# A nanobody against a chlorophyte ubiquitin-like domain

The binder, a nanobody, covers a patch of helix and neighbouring loops on a ubiquitin-like domain-containing protein from core chlorophytes. This surface mixes small and aliphatic side chains with charged ones.

Target sequence: MYIRCKRKKVTVFLQVEPTDTVLEVKAKLQGLLNQDPSALQLQKDGVVLEDARKLADLKVENDDVVAMCYKQEDGGFEPVEIAEFAEAGGGAAADQAPEPMQR

Starting nanobody: QVQLVESGGGLVQAGGSLRLSCAASGSIAGAHFAGWYRQAPGKQRELVAAILSNGRIYYADSVKGRFTLSRDNAKNTVYLQMNSLKPEDTAVYYCNVALDDEYWGQGTQVTVSS

Co-folded model of the target and the binder:
Amino acid sequence: MYIRCKRKKVTVFLQVEPTDTVLEVKAKLQGLLNQDPSALQLQKDGVVLEDARKLADLKVENDDVVAMCYKQEDGGFEPVEIAEFAEAGGGAAADQAPEPMQR
Amino acid sequence: QVQLVESGGGLVQAGGSLRLSCAASGSIAGAHFAGWYRQAPGKQRELVAAILSNGRIYYADSVKGRFTLSRDNAKNTVYLQMNSLKPEDTAVYYCNVALDDEYWGQGTQVTVSS
Repeated sequence: MYIRCKRKKVTVFLQVEPTDTVLEVKAKLQGLLNQDPSALQLQKDGVVLEDARKLADLKVENDDVVAMCYKQEDGGFEPVEIAEFAEAGGGAAADQAPEPMQR
Repeated sequence: QVQLVESGGGLVQAGGSLRLSCAASGSIAGAHFAGWYRQAPGKQRELVAAILSNGRIYYADSVKGRFTLSRDNAKNTVYLQMNSLKPEDTAVYYCNVALDDEYWGQGTQVTVSS
């Protein structure tokens, strides 16, 4: 399965398994983002995803959005910030989110 | 149902070494996560090192090259060898093992004097 890891205007489509721990997910992201897993916090729906938990146990499903938060100099993590595009005001049906499994 | 007991903490001079042990009361062979966290006063608990179910070992950048994590499934024990200790390593160290449930030790104090 894959998840959409989002921070600001960045989206990373990441191949994962339901049995992956959150730490394993961060390790995969390290190869893409050059971010140490200890400097990366993942959240879903405002809930911090703990390193030892499996994605399945956290009910992370295919095509889910997972927020990425980078560690700040004070040792805390930045708040969730995902760039949002305006849905066209009822008249335009443009959805700028990419399709899952983009080629 | 699994109890974790940490040992091997103490006071050590900078540049010294300690070996932490985490003895489990039951089998940890099926664990998908086994490792160590640390918490300094007034700071959030942080991951130090962990062994994953696929056998890969993660180390935080702050300890990489100085700390070595290992596991002895026959003894149901997880070890953290800490070399070249710095005052910044001063913290309570917690063992954490994830099986069907998540288990934590009570912690062992490590104090590194300058």

At the start, the nanobody lies across the target's helical Leu23 and Glu24 and its loop residues Asp36 to Ser38, Asp51, Ala52 and Lys54. Numbering is sequential along each chain and follows no antibody scheme. All structures and effects on binding are computed predictions, not measurements. Each trial mutates the parent, the best nanobody so far.

## Trial 1: F33L/S53N

In CDR1, Phe33 rests on target Leu23, Asp51 and Ala52, while Ser53 in CDR2 grazes target Glu24. The pair is predicted to impair binding severely. No reliable pose emerges. Leucine may fill less space than the ring, but neither mutation is isolated.

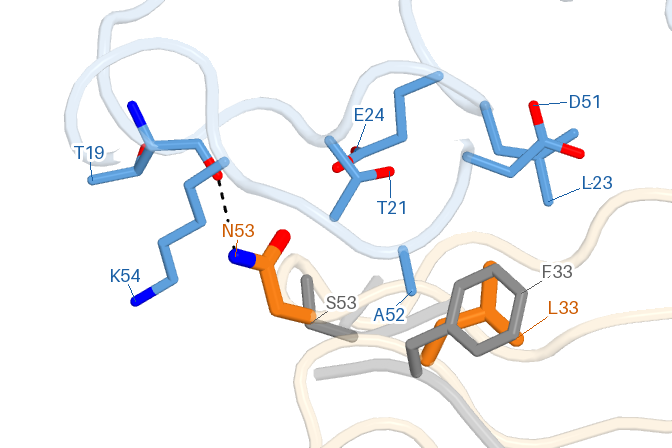
F33L/S53N near target Leu23, Glu24, Asp51 and Ala52, with old side chains gray, new ones orange and target residues blue. Each close-up shows one of several predicted models, with close polar atoms joined by dashes; the description keeps to bonds found in a majority of the models.

## Trial 2: F33V/N54Y/Y58R

Along with Phe33, this replaces two CDR2 residues. Asn54 brushes target Glu24, and Tyr58 lies against target Leu23 and Pro37 while hydrogen bonding to Asp36 and Ser38. The variant underperforms badly in silico. Its placement is uncertain, plausibly because both rings covering target Leu23 are gone.

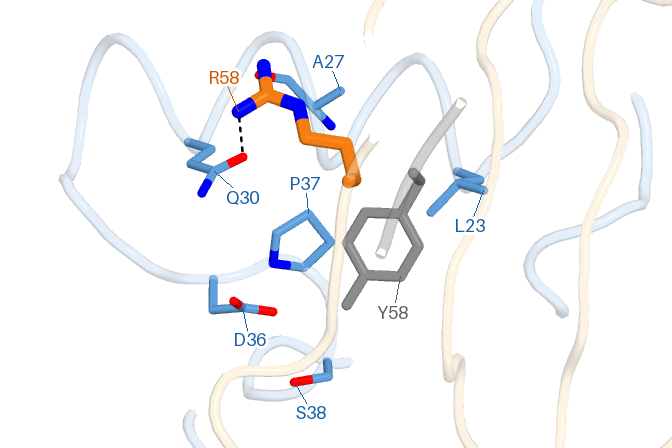
Y58R beside target Leu23, Asp36, Pro37 and Ser38.

## Trial 3: E102L

Glu102 in CDR3 only skims target Ala52 and Arg53. The mutant is a better predicted binder and becomes the parent. Leu102 settles against target Glu50, Ala52 and Arg53, and binder Asp101 gains a salt bridge to that arginine. Added packing and removal of an acid near target Glu50 may both help.

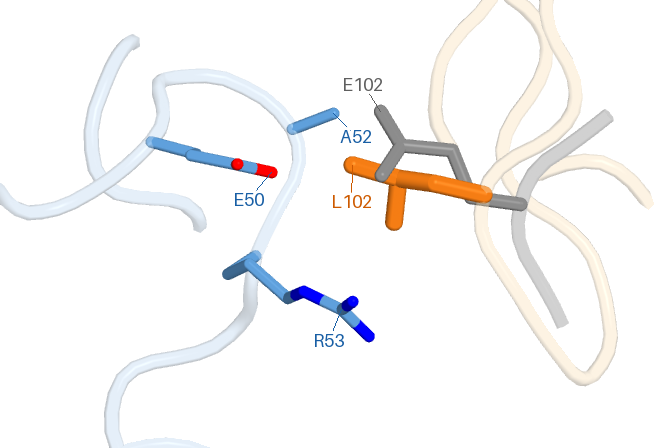
E102L with target Glu50, Ala52 and Arg53.

## Trial 4: F33Y/Y58L

Phe33 and Tyr58 both contact target Leu23, and Tyr58 also hydrogen bonds to target Asp36 and the Ser38 backbone. The result is a much poorer predicted binder. Leucine cannot make those bonds, but with no dependable pose the cause stays open.

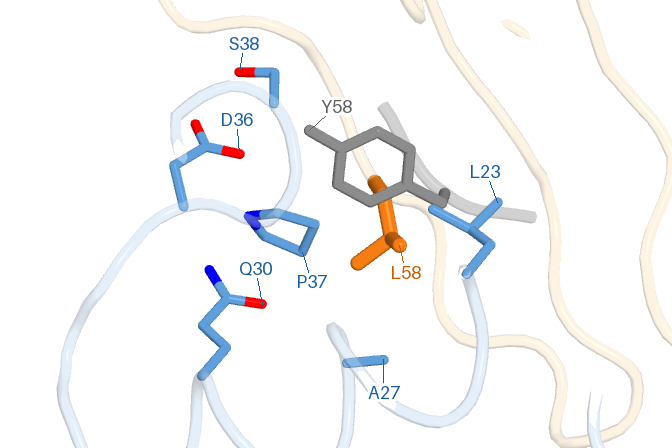
Y58L with target Leu23, Ala27, Asp36 and Pro37.

## Trial 5: F33Y/Y58L/L102E

The same pair now comes with a reversion of Leu102, which lies against target Glu50, Ala52 and Arg53. This combination outperforms the parent in silico, and all three mutations carry forward.

The pose shifts. Tyr33 keeps the ring's packing and hydrogen bonds to the target Ala52 backbone, Leu58 covers target Leu23, Ala27 and Pro37, and Glu102 rests on Ala52. Binder His32 gives up its bond to target Ala52, contacts Thr21 and hydrogen bonds to Glu24. Binder Leu47 and Leu52 ease off target Leu23. Only position 102 differs from trial 4, so its best residue depends on context, perhaps because leucine there suits the earlier pose.

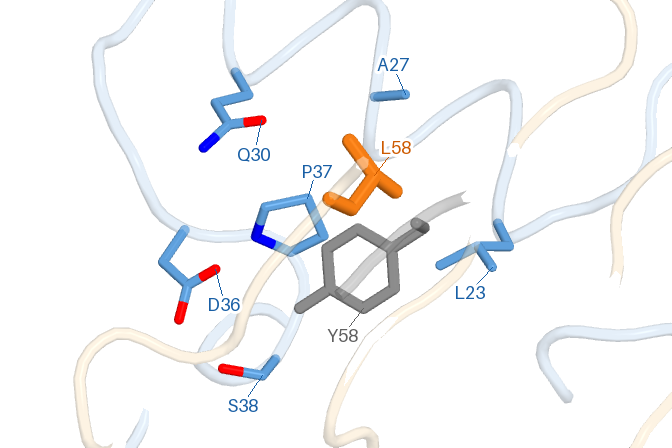
Y58L among target Leu23, Ala27, Pro37 and Ser38.

## Trial 6: R56S/D100S

Arg56 in CDR2 rests on target Ala27 and hydrogen bonds to its backbone and to Gln30. Asp100 in CDR3 forms a salt bridge and a backbone hydrogen bond with target Lys54. Together the serines are predicted to impair binding greatly. No credible complex results, probably because serine has neither the reach nor the charge for these contacts.

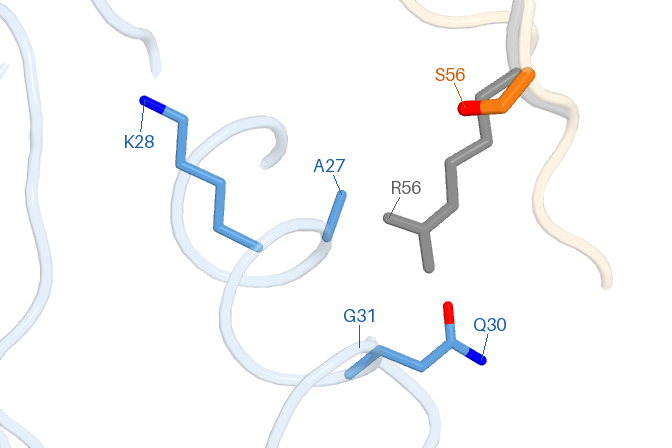
R56S near target Ala27 and Gln30, laid onto the parent's pose.

## Trial 7: R56F

Arg56, the partner of target Ala27 and Gln30, changes alone. The mutant underperforms in silico. Phe56 merely grazes Gln30 and cannot donate side-chain hydrogen bonds, suggesting that this site needs a donor more than bulk.

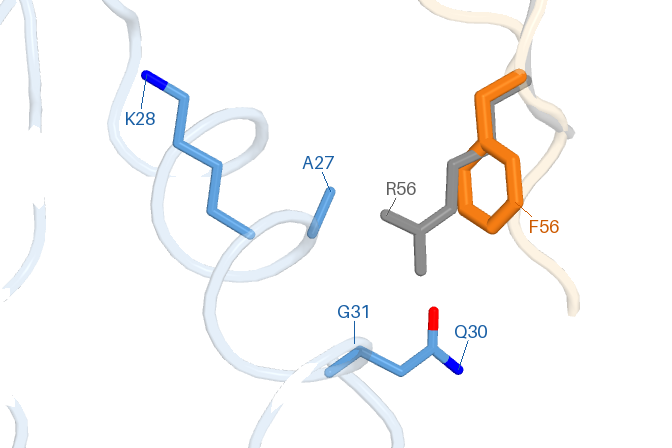
R56F beside target Ala27, Lys28 and Gln30.

## Trial 8: H32Y/R56V

His32 in CDR1 contacts target Thr21, Glu24 and Lys54 and hydrogen bonds to Glu24, while Arg56 holds the target Ala27 backbone. This is a far poorer predicted binder. It finds no convincing pose. Valine cannot replace arginine's bonds and tyrosine may crowd its site, though their effects cannot be separated.

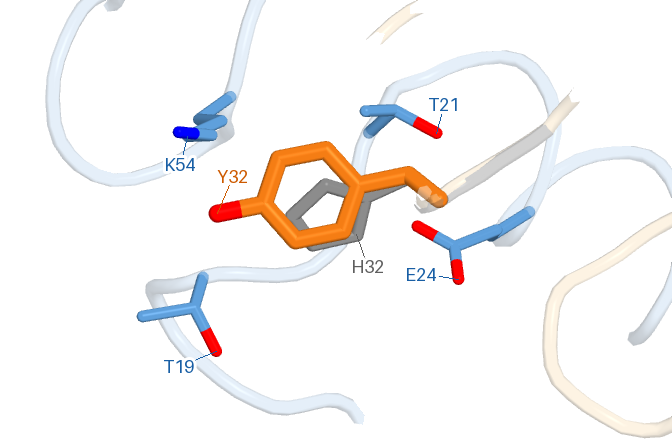
H32Y near target Thr21, Glu24 and Lys54, laid onto the parent's pose.

## Trial 9: H32R/D100R/E102N

His32 and Asp100 both meet target Lys54, and Glu102 rests on target Ala52. The set is predicted to impair binding. Arg32 gains salt bridges to target Asp20 and Glu24, and Asn102 keeps the Ala52 contact, but Arg100 scarcely reaches Lys54. Trading that charge pair for like charges may outweigh the gains.

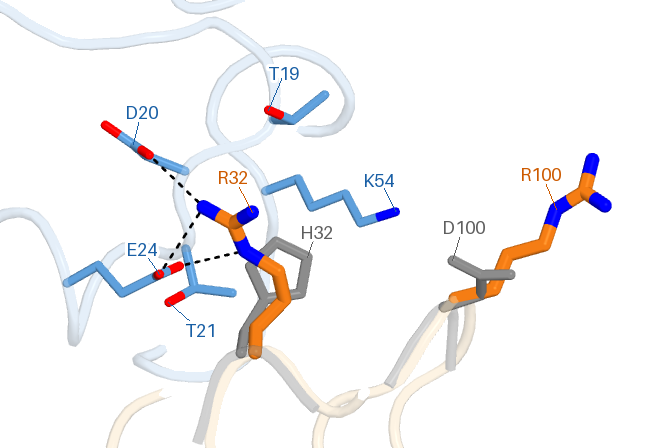
H32R and D100R with target Asp20, Glu24 and Lys54.

## Trial 10: H32R/S53N

His32 hydrogen bonds to target Glu24, which Ser53 just brushes. In silico, the variant underperforms by a wide margin. No trustworthy pose is found. Arg32 allowed one in trial 9, which casts some suspicion on Asn53, although the backgrounds differ.

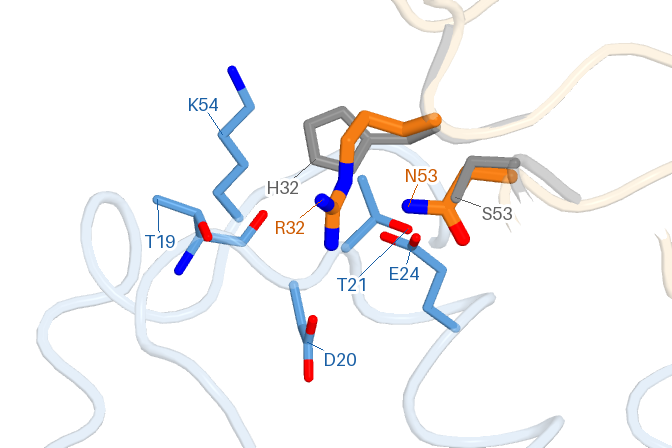
H32R/S53N near target Asp20, Thr21 and Glu24, laid onto the parent's pose.

## Trial 11: Y33P

Tyr33 covers target Leu23, Asp51 and Ala52 and bonds to the Ala52 backbone. Proline is predicted to impair binding sharply. The complex is left ill-defined, probably because proline removes the aromatic surface and may distort CDR1.

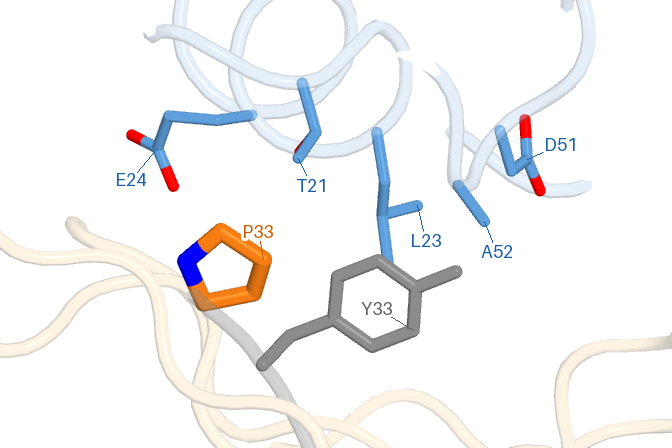
Y33P with target Leu23, Asp51 and Ala52.

## Trial 12: L52Q

Leu52 in CDR2 sits lightly against target Leu23 and Ala27. The glutamine variant is a much poorer predicted binder. It has no reliable pose, which such faint contacts do not explain. Leucine may support the loop or keep this area nonpolar.

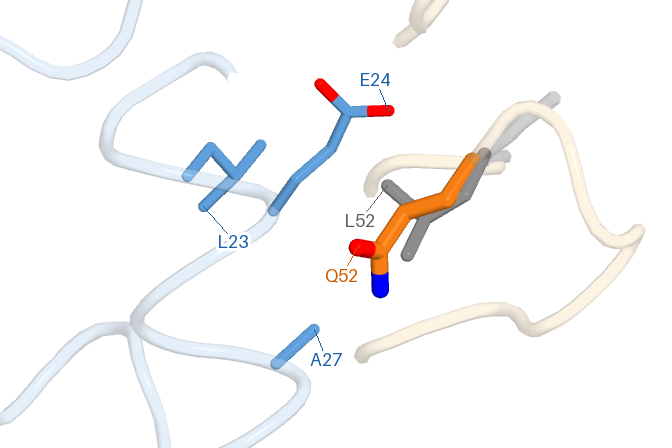
L52Q near target Leu23, Glu24 and Ala27, laid onto the parent's pose.

## Trial 13: Y59F/L99R

Tyr59 in CDR2 skims target Asp36, and Leu99 in CDR3 skims target Lys54. The pair underperforms in silico. Phe59 stays peripheral, and Arg99 makes a backbone hydrogen bond with Lys54. However, binder His32 and Asp100 lose their packing and salt bridge with that lysine, and binder Asp61 loses a backbone bond to target Asp36. The added positive charge may unsettle the Lys54 site.

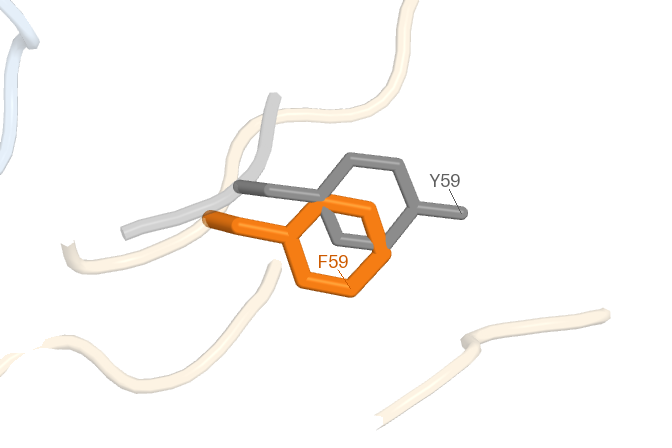
Y59F, with no target residue close enough to be drawn.

## Trial 14: Y33F/S53R

Tyr33 bonds to the target Ala52 backbone, while Ser53 hardly reaches target Glu24. These mutations are predicted to improve binding, and both pass into the parent. Phe33 loses the hydrogen bond but packs on target Thr21 as well as Leu23, Asp51 and Ala52. Binder Arg53 forms a salt bridge with Glu24. Either change could account for the gain.

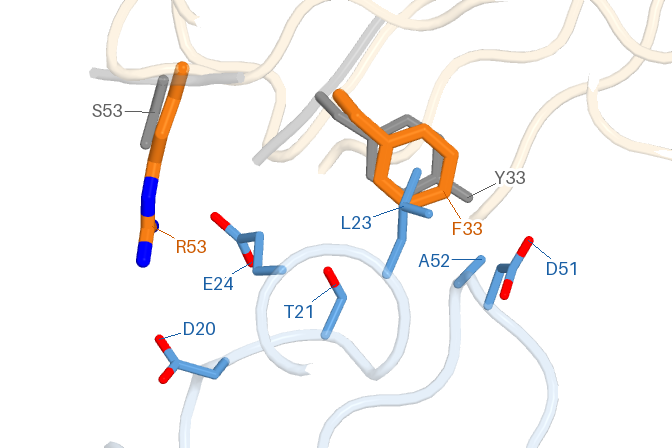
Y33F/S53R with target Thr21, Leu23, Glu24 and Ala52.

## Trial 15: H32R

His32 still lies among target Thr21, Glu24 and Lys54. Arginine here makes a poorer predicted binder. It hydrogen bonds to the target Thr19 backbone but leaves Glu24 and brings its charge near Lys54. The lost bond and the repulsion are likely costs.

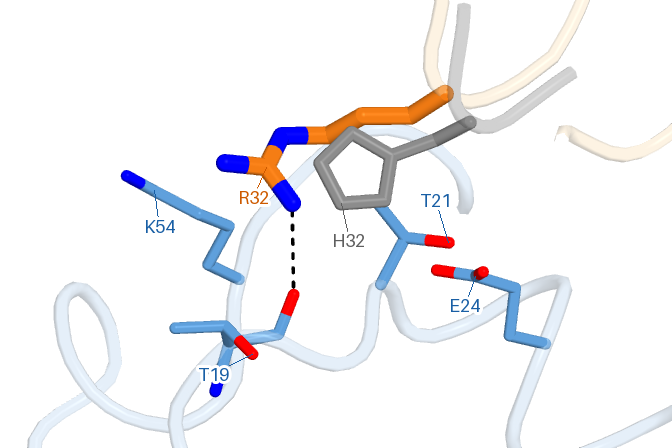
H32R among target Thr19, Thr21, Glu24 and Lys54.

## Trial 16: F33S/A50R/L52A

Phe33 and Leu52 pack against target Leu23, and Ala50 in CDR2 grazes it. The variant falls far short of the parent in silico. No firm pose remains, probably because Leu23 loses nonpolar cover and gains a bulky, charged neighbour.

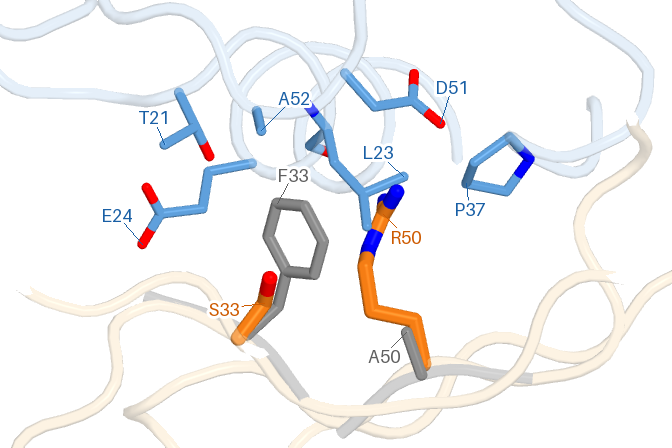
F33S/A50R around target Leu23, Pro37 and Ala52, laid onto the parent's pose.

## Trial 17: H32K/Y59K

His32 bonds to target Glu24, and Tyr59 brushes target Asp36 and Ser38. The lysines are predicted to impair binding heavily. Lys59 only skims Asp36. Lys32 leaves Glu24 and sits near target Lys54, which loses its salt bridge to binder Asp100. Repulsion may again contribute, though Lys32 is not tested alone.

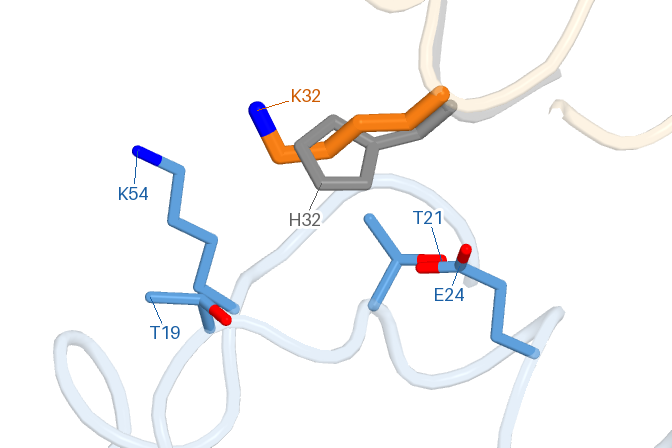
H32K with target Thr21, Glu24 and Lys54.

## The final design

The best design comes from trial 14. It differs from the start by S53R/Y58L and is a far better predicted binder, with a confidently modelled interface.

Final sequence: QVQLVESGGGLVQAGGSLRLSCAASGSIAGAHFAGWYRQAPGKQRELVAAILRNGRILYADSVKGRFTLSRDNAKNTVYLQMNSLKPEDTAVYYCNVALDDEYWGQGTQVTVSS

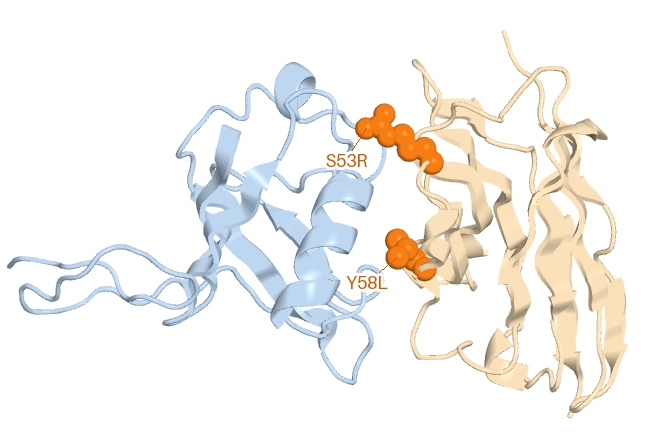
The whole final complex, with the target pale blue, the binder pale orange and side chains that differ from the start as orange spheres.

## What the target wants

The predictions favor a nonpolar cover over target Leu23: an aromatic ring at binder position 33, leucine at 52, and leucine at 58 extending to target Ala27 and Pro37. Leu58 succeeds with Glu102 but not Leu102, so gains at these positions cannot simply be added.

Around this core, they favor matched polar partners. Binder His32 and Arg53 engage target Glu24, Arg56 bonds to the target Ala27 backbone, and Asp100 pairs with target Lys54. In the modelled framework, Tyr37 hydrogen bonds to target Asp51, while Glu46 and Lys64 form salt bridges with target Lys71 and Asp36, though no trial mutates these framework residues.

Changes to avoid are a nonaromatic residue at binder position 33, glutamine at 52, and loss of the long donor at 56. Positive charge near target Lys54 also looks unfavorable, since every variant with arginine or lysine at binder position 32, 99 or 100 underperforms in silico.